Nanobody design against a TfoX/Sxy family protein from Micrococcales

A helical glutamate sits at the centre of this site on the target, a TfoX/Sxy family protein from Micrococcales, with the starting nanobody's CDR2 loop gathered around it. Every structure and outcome here comes from prediction, and nothing has been measured.

Target sequence: MELVDRVRAALPRAQERRMFGGTGFLVDGALACSVSPRGLLVRTGRELFAGLVRRPGVAPMVMGGRTSRGWVHVAPDALGDDASLREWVEVAVSAARAAG

Starting nanobody: QVQLVESGGGLVQAGDSLRLSCAASGRTSSISAMAWFRQAPGKEREFVAAIKRRLGITYYADSVRGRFTISKDNAKNTVNLRMNSLKSEDTAIYYCAATTNYFREAILDERAMDYWGQGTQVTVSS

Backbone model:
């Protein structure tokens, strides 16, 4: 079962959009998370970023050599069970809703 | 299938601190969050604090933010509520609750809780 199918099952009403190299999931018009071969890109927002980025299997999103302090990449190894995936998806949803 | 047992309640003076504990047992693997609610005499039960089981993200009611701290001990399947700077308005029965729902709106809502403890009394005298 591919990660994208697992995320889709957790977000059945999210709009999907082909993103650079993967599949983005939008909530209320804002990108919540994205699936790529690297794993799950998750919008955390600034408040949660500092705590979550330190977790095993989690890395900051870096674009053009700069850290985006509101986004993390979660490696597939950290997403093995559905309960963990669902918590990351909820983080993404809450952050996306706060951005709108 | 999940039992929740609160402990640590008691009578204290305003300004004191108190620590509540909630021990979860049984089939706890499906629990996504644990929470504390409280009910003062003559009032509806209200949300106090919650913590996500895996990522440890915490939530607080505005009335307790900065004074109360929720934490978890995964090894013991316990959740604690450290209550500092207690006020007479904090007098209530405190209930531990748990839910299998992972969305934020549900973990703040008593109607979405799947399991409840029996409650522990906290009384804050002036």
């Amino acid at each position: 079962m591919e990660l994208v199918d697992r995320v889709r099952a957790a977000l059945p009403r999210a709009q999907e959009r082909r993103m650079f190299g993967g599949t983005g999931f939008l909530v209320d018009g804002a990108l919540a998370c994205s699936v790529s071969p690297r794993g799950l890109l998750v919008r955390t927002g600034r408040e949660l970023f500092a705590g979550l980025v330190r977790r095993p299997g989690v890395a900051p999103m870096v674009m053009g050599g700069r850290t985006s302090r509101g986004w993390v990449h979660v490696a597939p190894d950290a997403l093995g069970d559905d309960a963990s995936l669902r918590e990351w998806v909820e983080v993404a949803v809450s952050a996306a809703r706060a951005a709108g | 299938q999940v039992q929740l047992v609160e402990s640590g309640g008691g009578l204290v003076q305003a300004g004191d601190s108190l620590r509540l504990s909630c021990a979860a047992s049984g089939r706890t693997s499906s629990i996504s969050a644990m929470a504390w609610f409280r009910q003062a005499p003559g009032k509806e039960r209200e949300f106090v604090a919650a913590i996500k089981r895996r990522l440890g993200i915490t939530y607080y009611a505005d009335s307790v933010r900065g004074r109360f701290t929720i934490s978890k001990d995964n090894a013991k399947n316990t959740v604690n509520l450290r209550m500092n700077s207690l006020k007479s308005e904090d007098t209530a029965i405190y209930y531990c609750a748990a839910t299998t729902n992972y969305f934020r709106e549900a973990i703040l809502d008593e109607r979405a809780m799947d399991y409840w403890g029996q409650g522990t009394q906290v009384t804050v005298s002036s």

Numbering runs sequentially along each chain, without an antibody scheme. The glutamate is the target's Glu87, and the binder's Lys52, Arg54 and Leu55 all rest against it. CDR3 meets the same helix, with binder Tyr102 at target Arg86, Arg104 at target Glu90, and Glu105 reaching target Arg97. Each mutant is made from and compared with the best design so far, called the parent.

The first mutant combines K52T and I57V in CDR2 with D109N in CDR3, and it is superior by the score. Binder Lys52 lies against target Glu87 and forms a salt bridge with Glu90, whereas the shorter Thr52 hydrogen-bonds to Glu87. Val57 keeps the isoleucine's contact with target Leu48, and position 109 has no steady contact either way. The new hydrogen bond may explain the gain, but the swaps are not separated. All three carry forward.

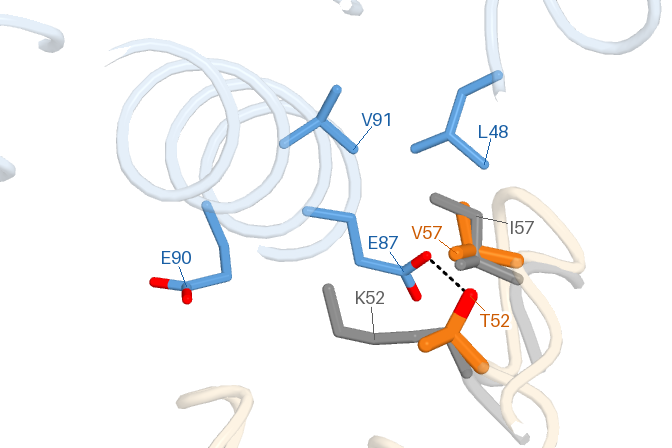
I57V and K52T, with old side chains in gray, new ones in orange, and target Leu48, Glu87, Glu90 and Val91 in blue. These views use one predicted model apiece and draw its polar contacts as dashes; the text goes by what most predictions agree on, which may be fewer bonds.

Together, R53P, L55I and R104D are expected to hurt greatly. In the parent, Arg53 only grazes target Glu87, Leu55 nestles among target Arg55, Glu87 and Trp88, and Arg104 has a backbone hydrogen bond with target Glu90. The mutant cannot be placed reliably. Proline could distort CDR2 and aspartate could be repelled by the acidic helix, but no single swap can be blamed.

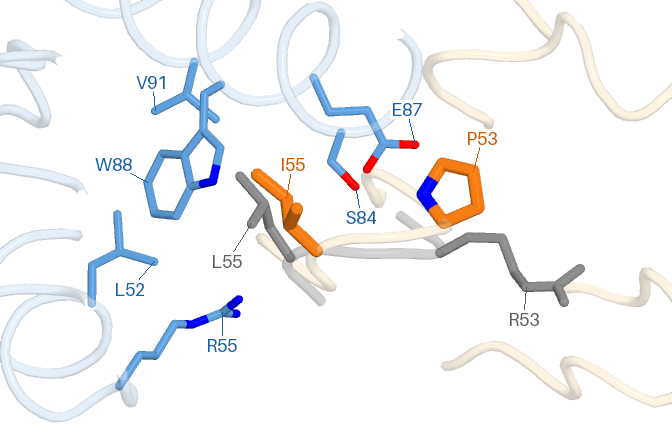
L55I and R53P beside target Leu52, Arg55, Glu87 and Trp88.

R54E, in CDR2, is about level with the parent by the score and is not kept. A salt bridge with target Asp81 gives way to two neighbouring negative charges. Yet Glu54 retains the backbone hydrogen bonds with target Arg55 and Glu87 and the packing against Ala83 and Glu87, and adds Ser84. This suggests that the backbone here matters more than the charge.

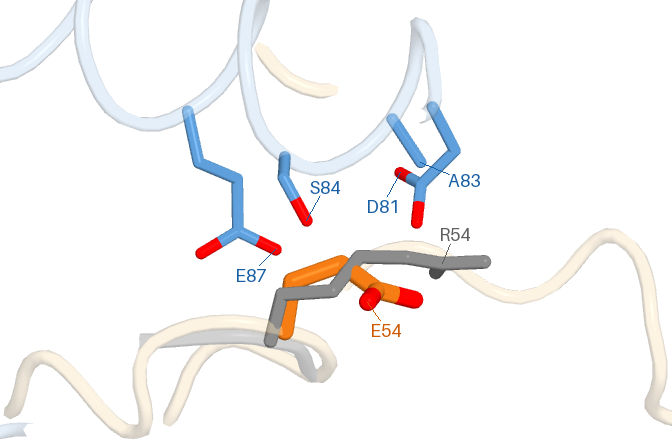
R54E with target Asp81, Ala83, Ser84 and Glu87.

F103D, in CDR3, is expected to help greatly, and this mutant becomes the parent. Phe103 hardly reaches target Glu90, and Asp103 sits near that same acid, so its own contact does not explain the gain. Elsewhere, binder Tyr102 now also lies against target Ala83 and Glu87, while Arg54 loses its salt bridge with target Asp81. Better seating of the tyrosine is one possible cause.

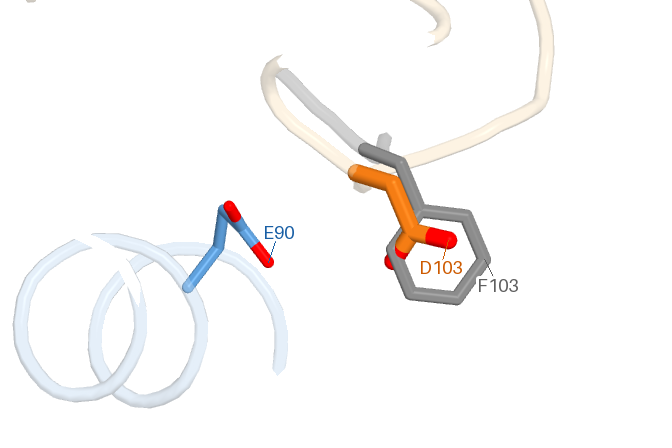
F103D next to target Glu90.

The neighbouring swap Y102D is far inferior by the score. The parent's tyrosine spreads across target Ala83, Arg86 and Glu87, while the aspartate mutant has no dependable pose. A short acid probably cannot replace a broad ring lying along the helix.

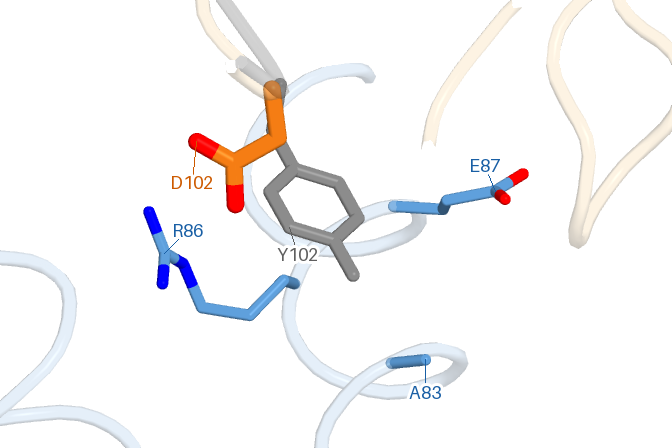
Y102D laid onto the parent's pose, with target Ala83, Arg86 and Glu87.

A mutant carrying L55R, Y102D and D103L is expected to hurt badly. It puts charges in place of the binder's leucine at target Trp88 and its tyrosine at target Arg86, and removes the acid near target Glu90. No trustworthy arrangement emerges. Since Y102D is so damaging alone, little can be learned about the other two swaps.

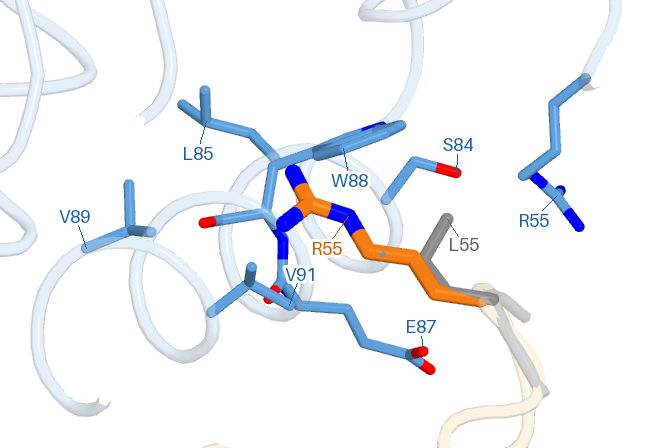
Binder swap L55R overlaid on the parent's pose, among target Arg55, Glu87, Trp88 and Val91.

T52K and V57I restore the starting CDR2 alongside R104I in CDR3, and the result is far inferior by the score. Lys52 regains its salt bridge with target Glu90 but lacks threonine's hydrogen bond to Glu87. Ile57 reaches target Leu52 as well as Leu48, and Ile104 keeps the backbone bond while leaning on target Glu90 and Ser94. These additions apparently fail to offset the losses, which include binder Leu55's contact with target Arg55 and Tyr102's with target Ala83.

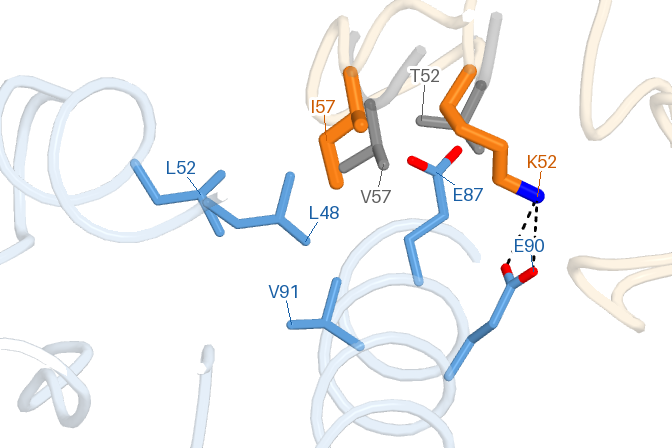
V57I and T52K with target Leu48, Leu52, Glu87 and Glu90.

Combining R54H, G56N and Y102D is expected to hurt severely. His54 preserves the arginine's backbone bonds and packing, and Asn56 just brushes target Glu87, where glycine has no steady contact. Asp102 forms a salt bridge with target Arg86 but gives up the ring's packing. Charge pairing seems a poor substitute, although the CDR2 swaps may share the blame.

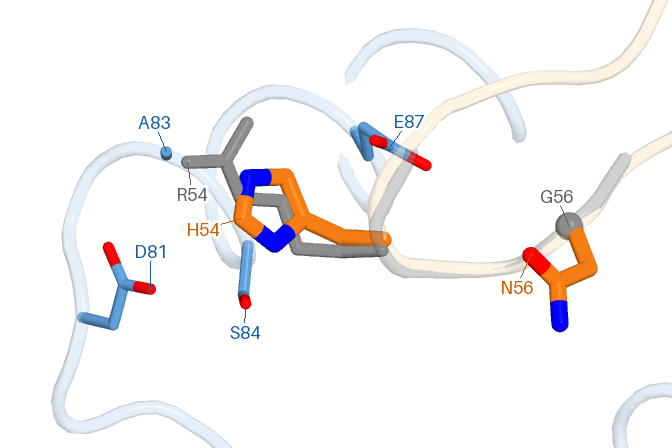
R54H and G56N near target Asp81, Ala83, Ser84 and Glu87.

By the score, D103R is inferior to the parent. Its local chemistry looks attractive: Arg103 turns a like-charge pairing into a salt bridge with target Glu90 and hydrogen-bonds to the backbone of target Ala10. However, binder Tyr102 loses target Ala83 and Glu87, the very contacts that arrive with F103D. Position 103 may therefore act mainly through how its neighbour sits.

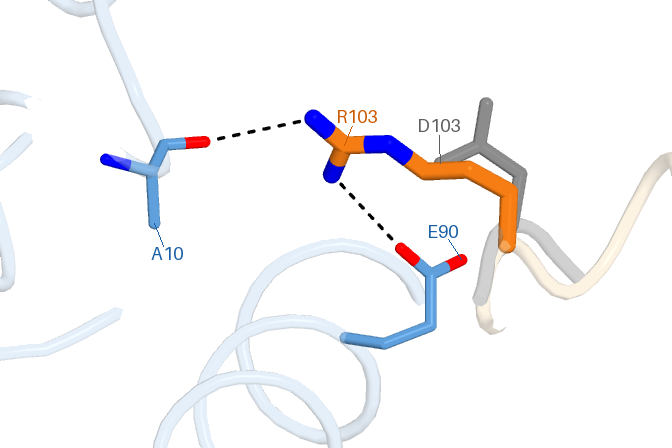
D103R with target Ala10 and Glu90.

T52L, Y102T and R104Q, made together, are expected to hurt. Binder Leu52 touches target Glu87 without threonine's hydrogen bond, and Thr102 offers a backbone hydrogen bond with target Arg86 in place of the ring's packing. Gln104 loses the backbone bond with target Glu90 and only skims Ala10 and Arg86. The nanobody shifts, bringing its Tyr59 onto target Ser94, and the cost cannot be divided among the swaps.

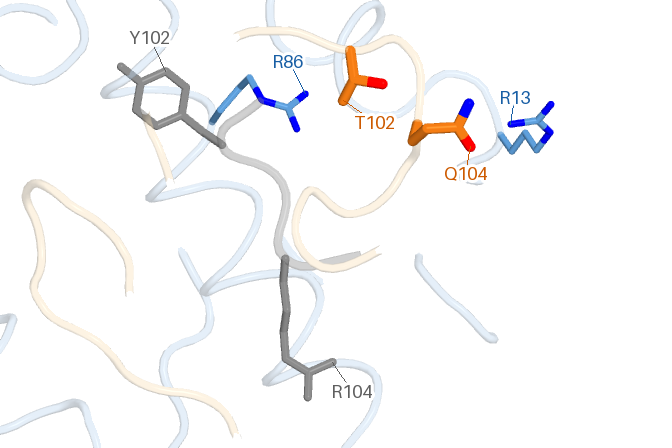
Y102T and R104Q with target Arg13 and Arg86, the parent laid onto the mutant's pose.

On its own, T52L is inferior by the score. The leucine rests against target Glu87 and Glu90 but has no hydroxyl to bond with Glu87. The pose moves and picks up contacts elsewhere, including binder Val57 with target Leu52, while Tyr102 slips off target Ala83 and Glu87. Either the extra bulk or the missing bond could be responsible.

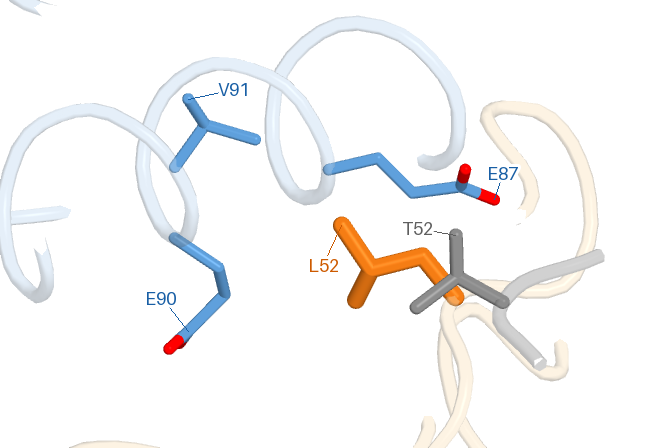
T52L beside target Glu87, Glu90 and Val91.

The CDR1 swap S32E, joined by R54Q and Y102Q, is expected to hurt greatly. Where Ser32 scarcely meets target Glu87, Glu32 brings a like charge close to it. Gln54 keeps the arginine's backbone bonds, but Gln102 holds only target Arg86, and binder Arg104 loses its backbone bond with target Glu90. Repulsion and the missing ring are both plausible causes.

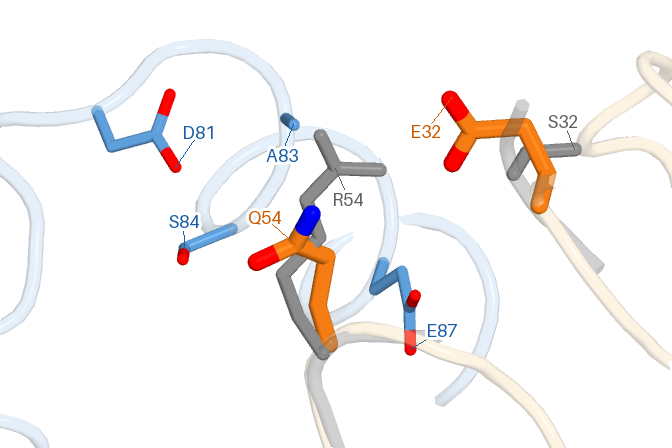
R54Q and S32E with target Asp81, Ala83, Ser84 and Glu87.

L55N, in CDR2, gives a mutant that is far inferior by the score. The parent's leucine fits against target Trp88, Arg55 and Glu87 and makes a backbone hydrogen bond with Glu87. Asparagine is similar in size but polar, and the prediction finds no convincing placement for this mutant. The spot appears to need a hydrophobic side chain.

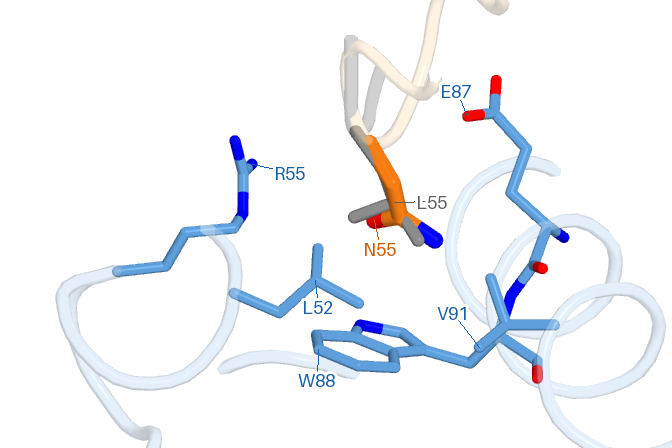
L55N set onto the parent's pose, with target Leu52, Arg55, Glu87, Trp88 and Val91.

At the same position, L55Y is expected to hurt a great deal. Tyrosine keeps the leucine's contacts, adds target Leu52 and Val91, and hydrogen-bonds to Trp88, so its own contacts do not account for the drop. Nearby, binder Val57 leaves target Leu48 and Arg54 leaves target Ala83. The larger ring may fit only by displacing the rest of CDR2.

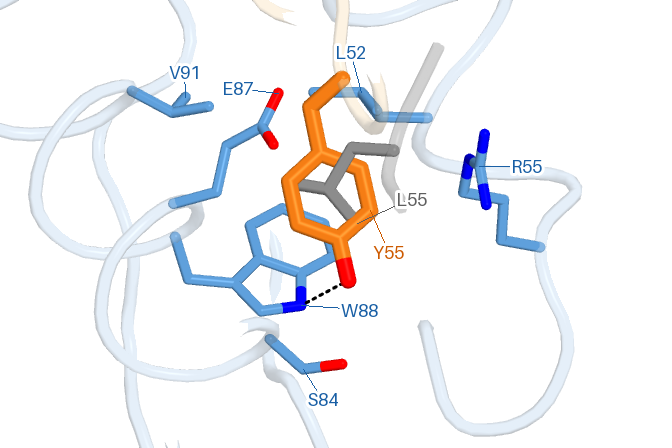
L55Y among target Leu52, Arg55, Glu87, Trp88 and Val91.

With Y102K in CDR3, the design is far inferior by the score. Lysine finds no steady partner where tyrosine covers target Ala83, Arg86 and Glu87. The nanobody shifts, and its Thr52 and Arg54 both lose their hydrogen bonds with target Glu87. The ring thus seems to help hold CDR2 in place as well.

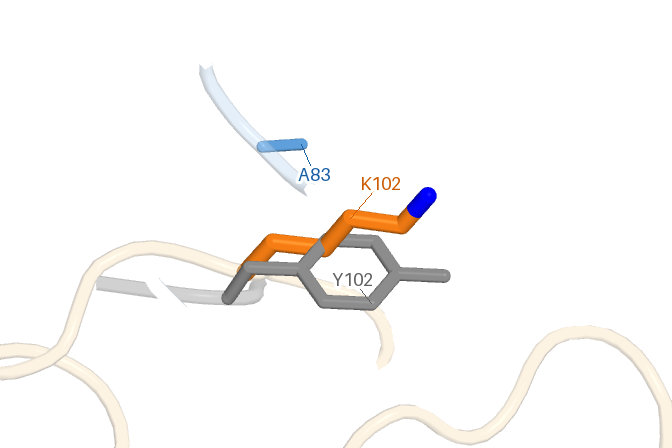
Y102K near target Ala83, with the parent superposed on the mutant's pose.

T52V, in CDR2, is expected to hurt heavily. Valine has nearly the shape of threonine, with a methyl in place of the hydroxyl, and it lies against target Glu87 without the hydrogen bond. Because size hardly changes, this is the clearest sign that the hydroxyl matters, in line with the lysine and leucine mutants.

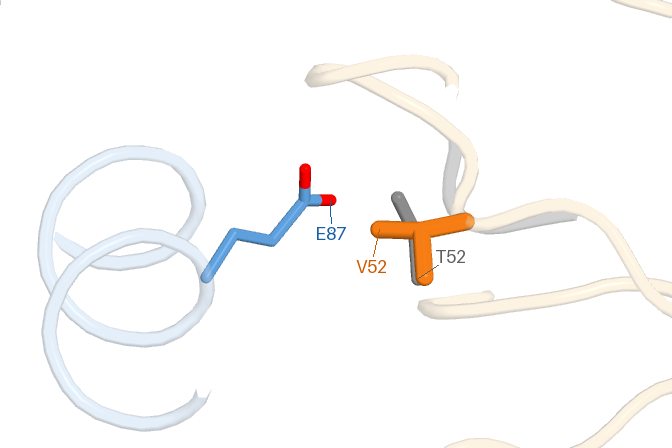
T52V next to target Glu87.

The best design overall is the parent carrying K52T, I57V, F103D and D109N. It is far superior to the start by the score, and its interface is predicted with confidence.

Final nanobody: QVQLVESGGGLVQAGDSLRLSCAASGRTSSISAMAWFRQAPGKEREFVAAITRRLGVTYYADSVRGRFTISKDNAKNTVNLRMNSLKSEDTAIYYCAATTNYDREAILNERAMDYWGQGTQVTVSS

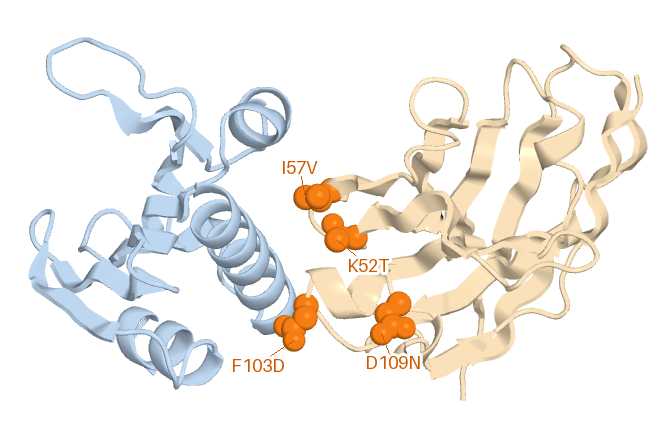
The whole final complex, with the target in pale blue, the binder in pale orange and the side chains that differ from the start as orange spheres.

The predictions favor a binder that surrounds target Glu87 with both CDR2 and CDR3, with binder positions 52, 55 and 102 carrying the interface. They prefer a small hydrogen-bonding threonine at 52, a medium-sized hydrophobic leucine at 55 against target Trp88, and a tyrosine ring at 102 across target Ala83, Arg86 and Glu87. At binder position 103, aspartate is preferred to phenylalanine or arginine, perhaps because it lets that ring settle. Binder positions 54 and 104 supply backbone hydrogen bonds, and 54 tolerates a charge reversal. Val57 covers target Leu48, though neither it nor Arg104 is tested alone.

The swaps to avoid, by these predictions, are those that remove the hydroxyl at 52, put a polar or bulky residue at 55, or trade the ring at 102 for a charged or small polar side chain. An extra salt bridge with target Asp81, Arg86 or Glu90 is not expected to make up for a disturbed fit around Glu87.